# Designing a nanobody against ribonuclease VapC

The target is ribonuclease VapC from Actinomycetes: MIVIDSSALVEALAGDAPADELLTSVAENRLHIPHLLDYEFRNAMRSLLLGGRISEARAEGARIVKAGLPFTRHADDLTAGRAWDLRADFNGYDATYVALAEALDRTLVTTDEKIYKVARKYIDVDLSIDRESAVKPMPSASSLSGPTASDPPAGT

The starting nanobody, numbered sequentially along its chain: QVQLQESGGGLVQPGGSLRLSCTASESMSNILIMGWYRQISGKERELVARIVLPGDYTDYSDSVKGRFTITRDNTKNTVYLQMNSLKRGDTAVYYCNAFYVEDDTSSAIWGQGTQVTVSS

Co-folded model of the target and the binder:
């Protein structure tokens, strides 16, 4: 059982060369997500496709695979208070994942080094990146949630 | 439980062609992805090609794009890998893989592997 963020799921389903450890985590674990991931993933697929970073076939395939995955989804109201308390360390989107992983006492899987460096103060974090592709990796879904990420802060 | 049966490997000269087959023991309705991985001696196993069965969306590694084609035949529960313009670097054990989803669980299922050897 793991919590996965949108950066890691986007890499697993739409990345060029996702790490084997990441693919194993997605295939062999029950995946716990906030409902937020559904919106971030859709936006990431849109941004990657329109930006020419993935083909239409890869985007459609990734969307279909995600729709078939057996997620356990969690409502925001159960973790919202803790996510708010984390506001000094995380934006509202990232805090949602950290608060969920903390509440479930489970590892957060991410490809975002910024989340890894800070969230490991509170929870176990697995940073699943392909170090050879670090020059120009696919953007994490968390960083793709809005090109002007100062847009809506998560329910502040 | 779904089982995978592979066939079609063998010895071929550079520039030649082979077609690999992978047959699922049950209907592919519970299989979300089928594909081919290969393990070149001394290296980690790598993706070659995959097909997302709903909608038949295909994806290929850069090293095989334009040379290999993955297709499926639902009436035979079979996925094919057509390998053209084979190079010595394509020599590997090729594994069929399926991503199976049932109820609230998922798992990867692997074939036994078939040897492809490209040599002059």
């Amino acid at each position: 059982m793991i919590v996965i963020d949108s950066s890691a799921l986007v890499e697993a389903l739409a990345g060029d060369a996702p790490a084997d450890e990441l693919l194993t985590s997605v295939a062999e674990n029950r995946l716990h997500i906030p409902h937020l991931l559904d919106y971030e993933f859709r936006n990431a697929m849109r941004s990657l496709l329109l930006g020419g970073r993935i083909s239409e076939a890869r985007a459609e395939g990734a969307r279909i695979v995600k729709a078939g995955l057996p997620f356990t989804r969690h409502a925001d109201d159960l973790t919202a208070g803790r996510a708010w308390d984390l506001r000094a360390d995380f934006n509202g989107y990232d805090a949602t994942y950290v608060a969920l992983a903390e509440a479930l006492d489970r590892t957060l899987v991410t490809t975002d080094e910024k989340i890894y460096k800070v969230a490991r103060k509170y929870i176990d974090v697995d940073l699943s990146i392909d170090r050879e592709s670090a020059v120009k990796p696919m953007p994490s879904a968390s960083s793709l949630s809005g090109p002007t990420a100062s847009d809506p802060p998560a329910g502040t | 439980q779904v089982q995978l049966q592979e066939s079609g490997g063998g010895l071929v000269q550079p520039g030649g062609s082979l077609r690999l087959s992978c047959t699922a023991s049950e209907s592919m309705s519970n299989i979300l992805i089928m594909g081919w991985y290969r393990q070149i001696s001394g290296k980690e196993r790598e993706l070659v090609a995959r097909i997302v069965l709903p909608g038949d969306y295909t994806d290929y590694s850069d090293s095989v794009k334009g040379r290999f084609t993955i297709t499926r035949d639902n009436t035979k529960n079979t996925v094919y890998l057509q390998m053209n313009s084979l190079k010595r670097g394509d020599t590997a054990v090729y594994y069929c893989n399926a991503f199976y989803v049932e109820d609230d669980t998922s798992s990867a299922i692997w074939g036994q592997g078939t040897q492809v050897t490209v040599s002059s």

Every structure and outcome here is a computed prediction, with no binding measurement behind it.

## Step 1

Q: In CDR3, D104 forms a salt bridge with target R30, while A108 has no stable contact. What comes of D to G at position 104 with A to L at position 108?

A: The pair is predicted to boost binding and becomes the incumbent. L108 rests against target A27, G104 only grazes target R30 and P70, and binder V101 leaves target P70. The new hydrophobic contact may outweigh the lost bridge, though neither mutation is tested alone.

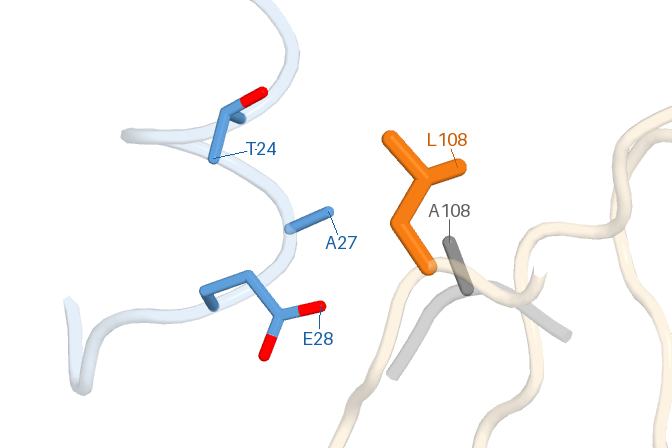
A to L at position 108, with the old side chain gray, the new one orange, and target T24, A27 and E28 blue. Each close-up shows one of several predicted models, with close polar atoms joined by dashes; a bond that most other predictions lack is treated as absent in the text.

## Step 2

Q: Y57 in CDR2 lies across target A57, E60, G61 and I64. S106 in CDR3 hydrogen-bonds to the target's A27 backbone and touches its P70. How does Y to D at position 57 fare with S to D at position 106?

A: It scores far below the incumbent, and no reliable pose emerges. Negative charge plausibly suits neither site, one beside target E60 and the other against the target's backbone.

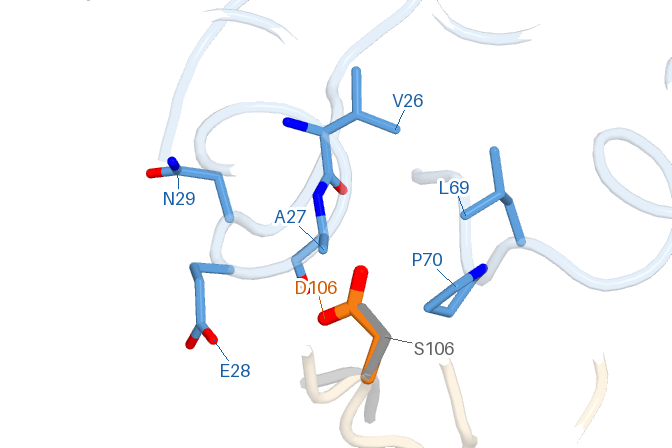
S to D at position 106, overlaid on the earlier pose, near target A27, E28 and P70.

## Step 3

Q: What about S to Y at position 106 alone, replacing the serine that meets target A27 and P70?

A: Predicted binding is much weaker, and the nanobody cannot be placed with confidence. Tyrosine keeps a hydroxyl, but its ring is probably too bulky to sit where serine does.

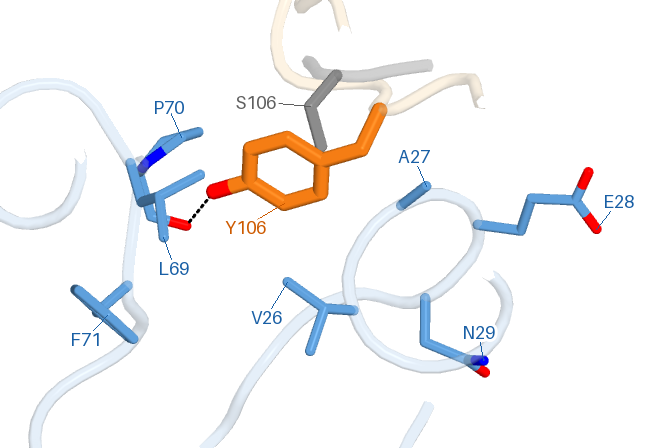
S to Y at position 106, with target A27, P70 and F71.

## Step 4

Q: V52 in CDR2 contacts target G61, I64 and V65, and binder S106 still bonds to target A27. What follows from V to I at position 52 with S to A at position 106?

A: This variant is predicted to bind far worse. I52 loses target V65, and binder Y57 loses target G61. A106 touches target A27 and P70 but lacks the hydrogen-bonding hydroxyl. Both disturbed helix packing and the missing bond may contribute.

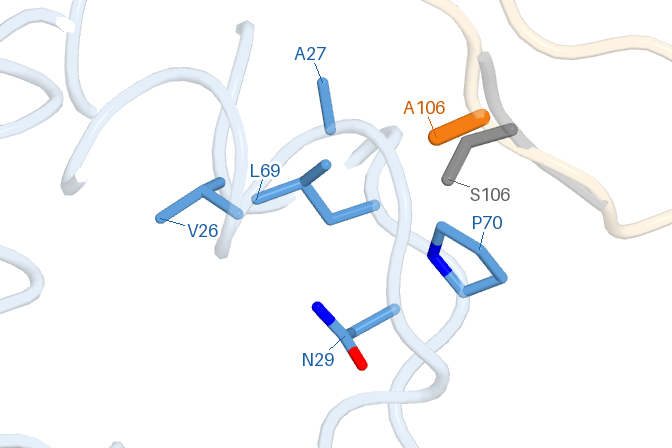
S to A at position 106, beside target A27 and P70.

## Step 5

Q: Binder Y57 covers the target helix around E60, while G104 skims target R30 and P70. What happens with Y to E at position 57 and G to M at position 104?

A: Together they are expected to hurt badly, leaving no trustworthy pose. Glutamate may be repelled by target E60, and methionine may restrict a loop that glycine leaves flexible.

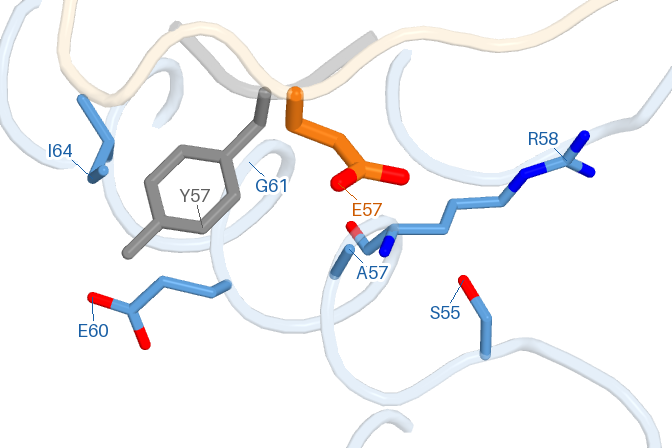
Y to E at position 57, with target A57, E60, G61 and I64.

## Step 6

Q: I33 in CDR1 touches target V65, and P54 in CDR2 touches target I64. What is the effect of I to M at position 33 with P to K at position 54?

A: Predicted binding is much stronger, making this the incumbent. Both positions keep their partners. Elsewhere, binder L32 gains target L69, binder E44 forms a salt bridge with target R131, and binder D59 packs against target R58. More flexible residues may let the whole interface settle, but the credit cannot be divided.

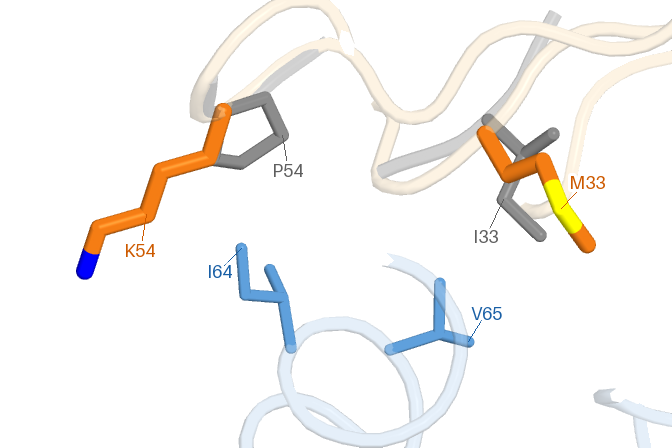
P to K at position 54 and I to M at position 33, by target I64 and V65.

## Step 7

Q: In CDR2, R50 hydrogen-bonds to the target's G15 backbone and sits near the like-charged target R58, which pairs with binder D59. How about R to I at position 50 with D to S at position 59?

A: The result scores far below the incumbent, without a dependable pose. Losing both the hydrogen bond and the salt bridge probably costs more than relieving the repulsion saves.

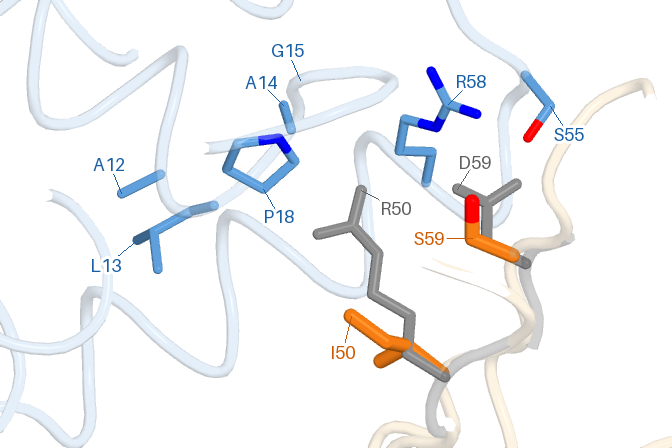
R to I at position 50 and D to S at position 59, overlaid on the earlier pose, near target L13, G15 and R58.

## Step 8

Q: Binder R50 bonds to target G15, while L108 touches target L23 and A27 and bonds through its backbone to target E28. What do R to Q at position 50 and L to Y at position 108 bring?

A: They are predicted to diminish binding sharply. Y108 keeps leucine's contacts, but Q50 finds no lasting partner and the pose shifts. Binder E44 trades its bridge to target R131 for a place near the like-charged target D130. This suggests that R50 helps set the orientation, although tyrosine's bulk could also matter.

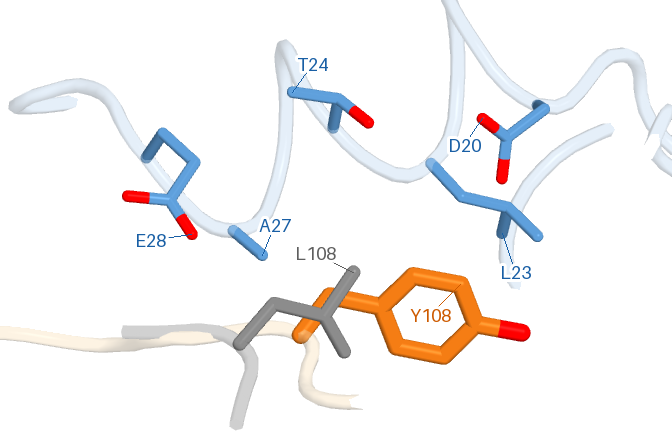
L to Y at position 108, with target L23, A27 and E28.

## Step 9

Q: Binder Y57 reaches from target A57 to I64, and D59 bridges to target R58. What results from Y to F at position 57 with D to P at position 59?

A: The design is predicted to bind much worse. F57 loses target A57, and P59 touches target R58 without a salt bridge. The bridge from binder E44 to target R131 also goes. New backbone hydrogen bonds apparently cannot make up for these losses.

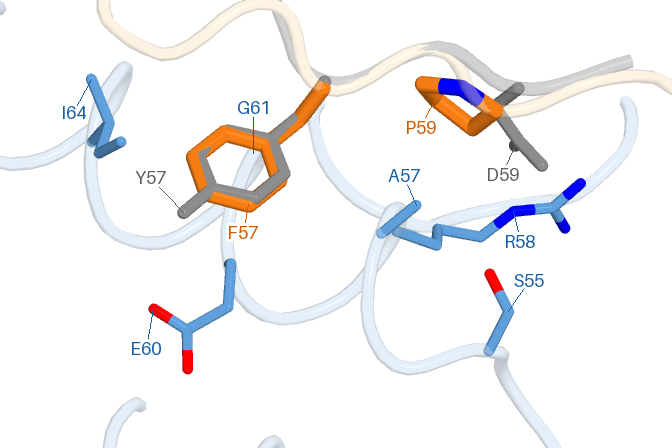
Y to F at position 57 and D to P at position 59, by target A57, R58, E60 and I64.

## Step 10

Q: With binder Y57 on the target helix and S106 bonded to target A27, how does Y to I at position 57 fare alongside S to A at position 106?

A: It scores below the incumbent. I57 misses target I64, A106 keeps its packing but loses the hydrogen bond, and binder L108 loses its bond to target E28. These smaller nonpolar residues seem only partial substitutes.

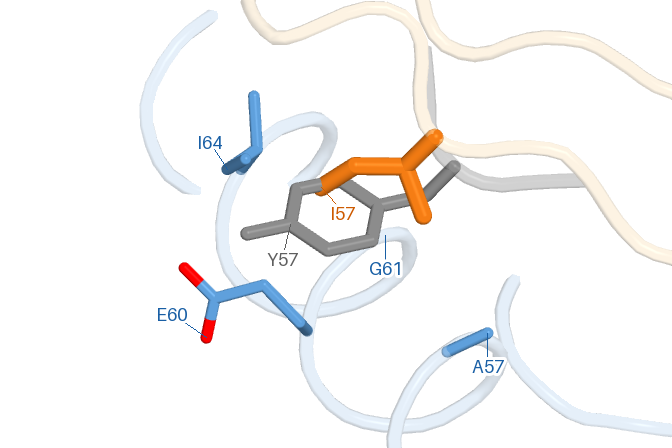
Y to I at position 57, with target A57, E60, G61 and I64.

## Step 11

Q: S107 in CDR3 shares a backbone-to-backbone hydrogen bond with target A27. What does S to V at position 107 do?

A: The mutation is expected to hurt. That bond survives, but binder S106 loses target P70 and binder L108 loses its bond to target E28, despite some gains nearby. Valine's branched side chain may nudge the loop out of shape.

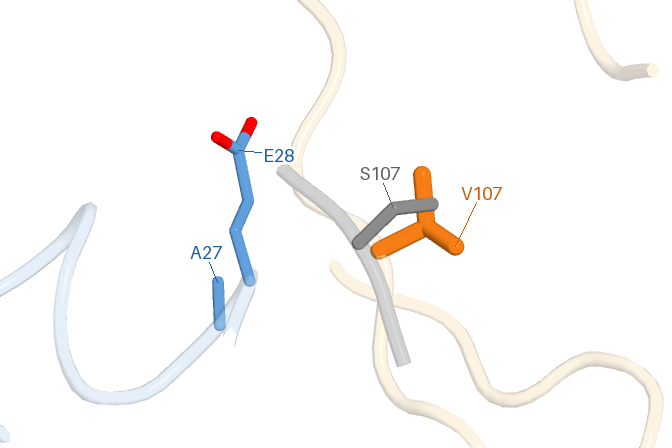
S to V at position 107, beside target A27 and E28.

## Step 12

Q: Binder R50 and S107 hold the target's backbone at G15 and A27, respectively. What follows from R to T at position 50 with S to F at position 107?

A: Predicted binding is weaker, and the nanobody docks differently. T50 now touches target G68 and bonds to its backbone, while F107 has no consistent contact. Changing both anchors probably undermines the earlier arrangement.

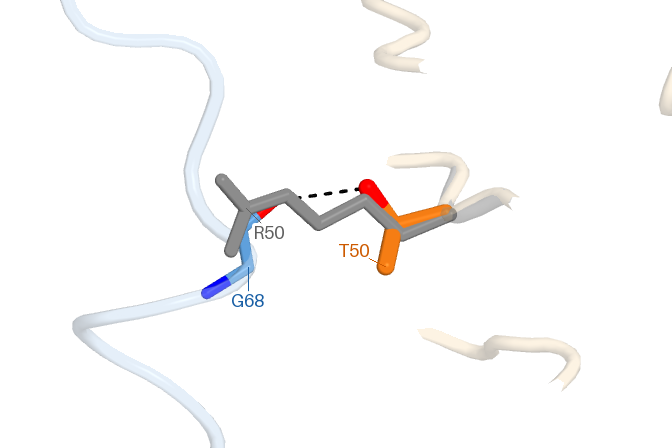
R to T at position 50, with the old binder overlaid on the new pose, near target G68.

## Step 13

Q: Binder Y57 lies along the target helix, and G104 just brushes target P70. What about Y to A at position 57 with G to S at position 104?

A: This pair is predicted to diminish binding greatly. The new alanine scarcely reaches target A57 and G61, and S104 makes only glancing contacts. Binder K54 loses target I64, and binder E44 its salt bridge. Removing the ring is the likelier cause.

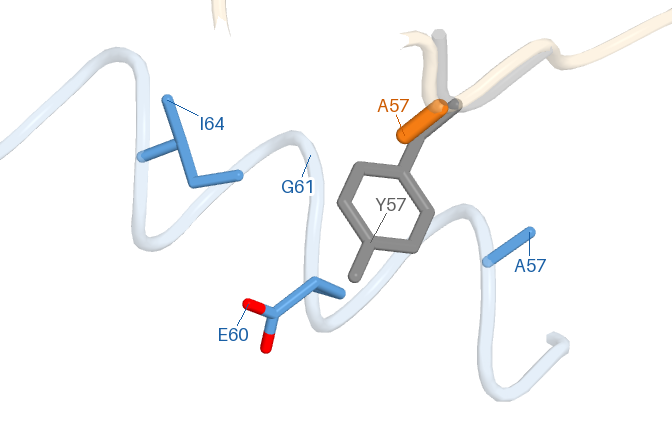
Y to A at position 57, with target A57, E60, G61 and I64.

## Step 14

Q: T58 in CDR2 only grazes target A57. How does T to S at position 58 compare?

A: It scores about level with the incumbent, which stays. S58 makes the same faint contact, and binder L32 gains target V65. Threonine's methyl group appears to matter little.

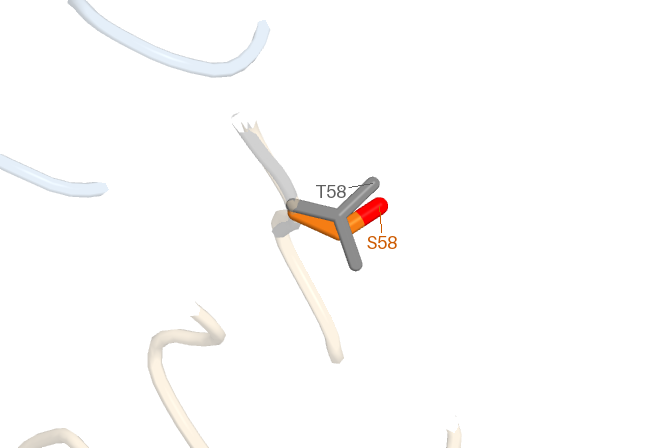
T to S at position 58, with no target residue close enough to draw.

## Step 15

Q: F99 in CDR3 sits against target L23 and A27. What comes of F to L at position 99?

A: The variant is predicted to bind better and becomes the incumbent. L99 keeps target A27 and exchanges target L23 for L69. Leucine may fit this hydrophobic patch more comfortably than a rigid ring.

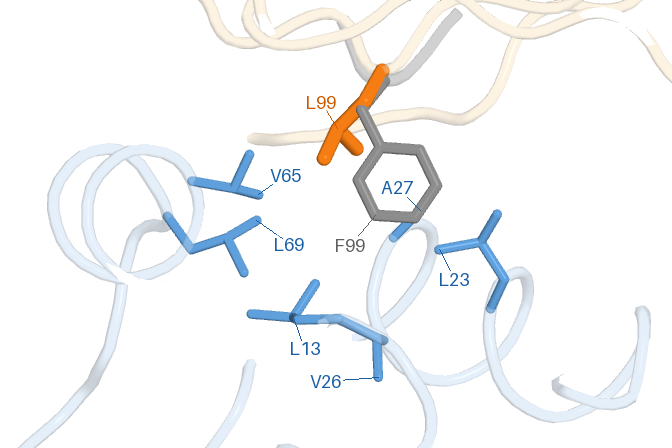
F to L at position 99, among target L23, A27, V65 and L69.

## What this target wants

The best design scores far above the start and carries the mutations of steps 1, 6 and 15: QVQLQESGGGLVQPGGSLRLSCTASESMSNILMMGWYRQISGKERELVARIVLKGDYTDYSDSVKGRFTITRDNTKNTVYLQMNSLKRGDTAVYYCNALYVEDGTSSLIWGQGTQVTVSS

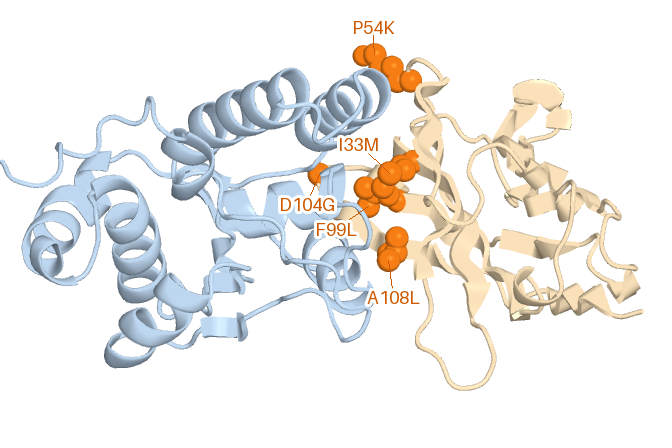
The final complex, with the target pale blue, the binder pale orange, and side chains that differ from the start as orange spheres.

The predictions favor broad packing along the target helix from A57 to G68, supplied by binder L32, M33, V52, K54 and Y57, with M33 and K54 supported only as a pair. Every variant lacking Y57 scores below its incumbent, though each carries a second mutation.

Around target L23, A27, L69 and P70, they favor leucines at binder positions 99 and 108 and small serines at 106 and 107, which hydrogen-bond to the target's A27 backbone. G104 ends up bonding through its backbone to target R30. Charged binder residues complete the interface: D59 pairs with target R58, framework E44 and R45 pair with target R131 and D20, and R50 bonds to the target's backbone, now at L13.

The predictions argue against acidic or tiny residues at binder position 57, bulk at 106, branching at 107, and combinations that remove R50 or D59.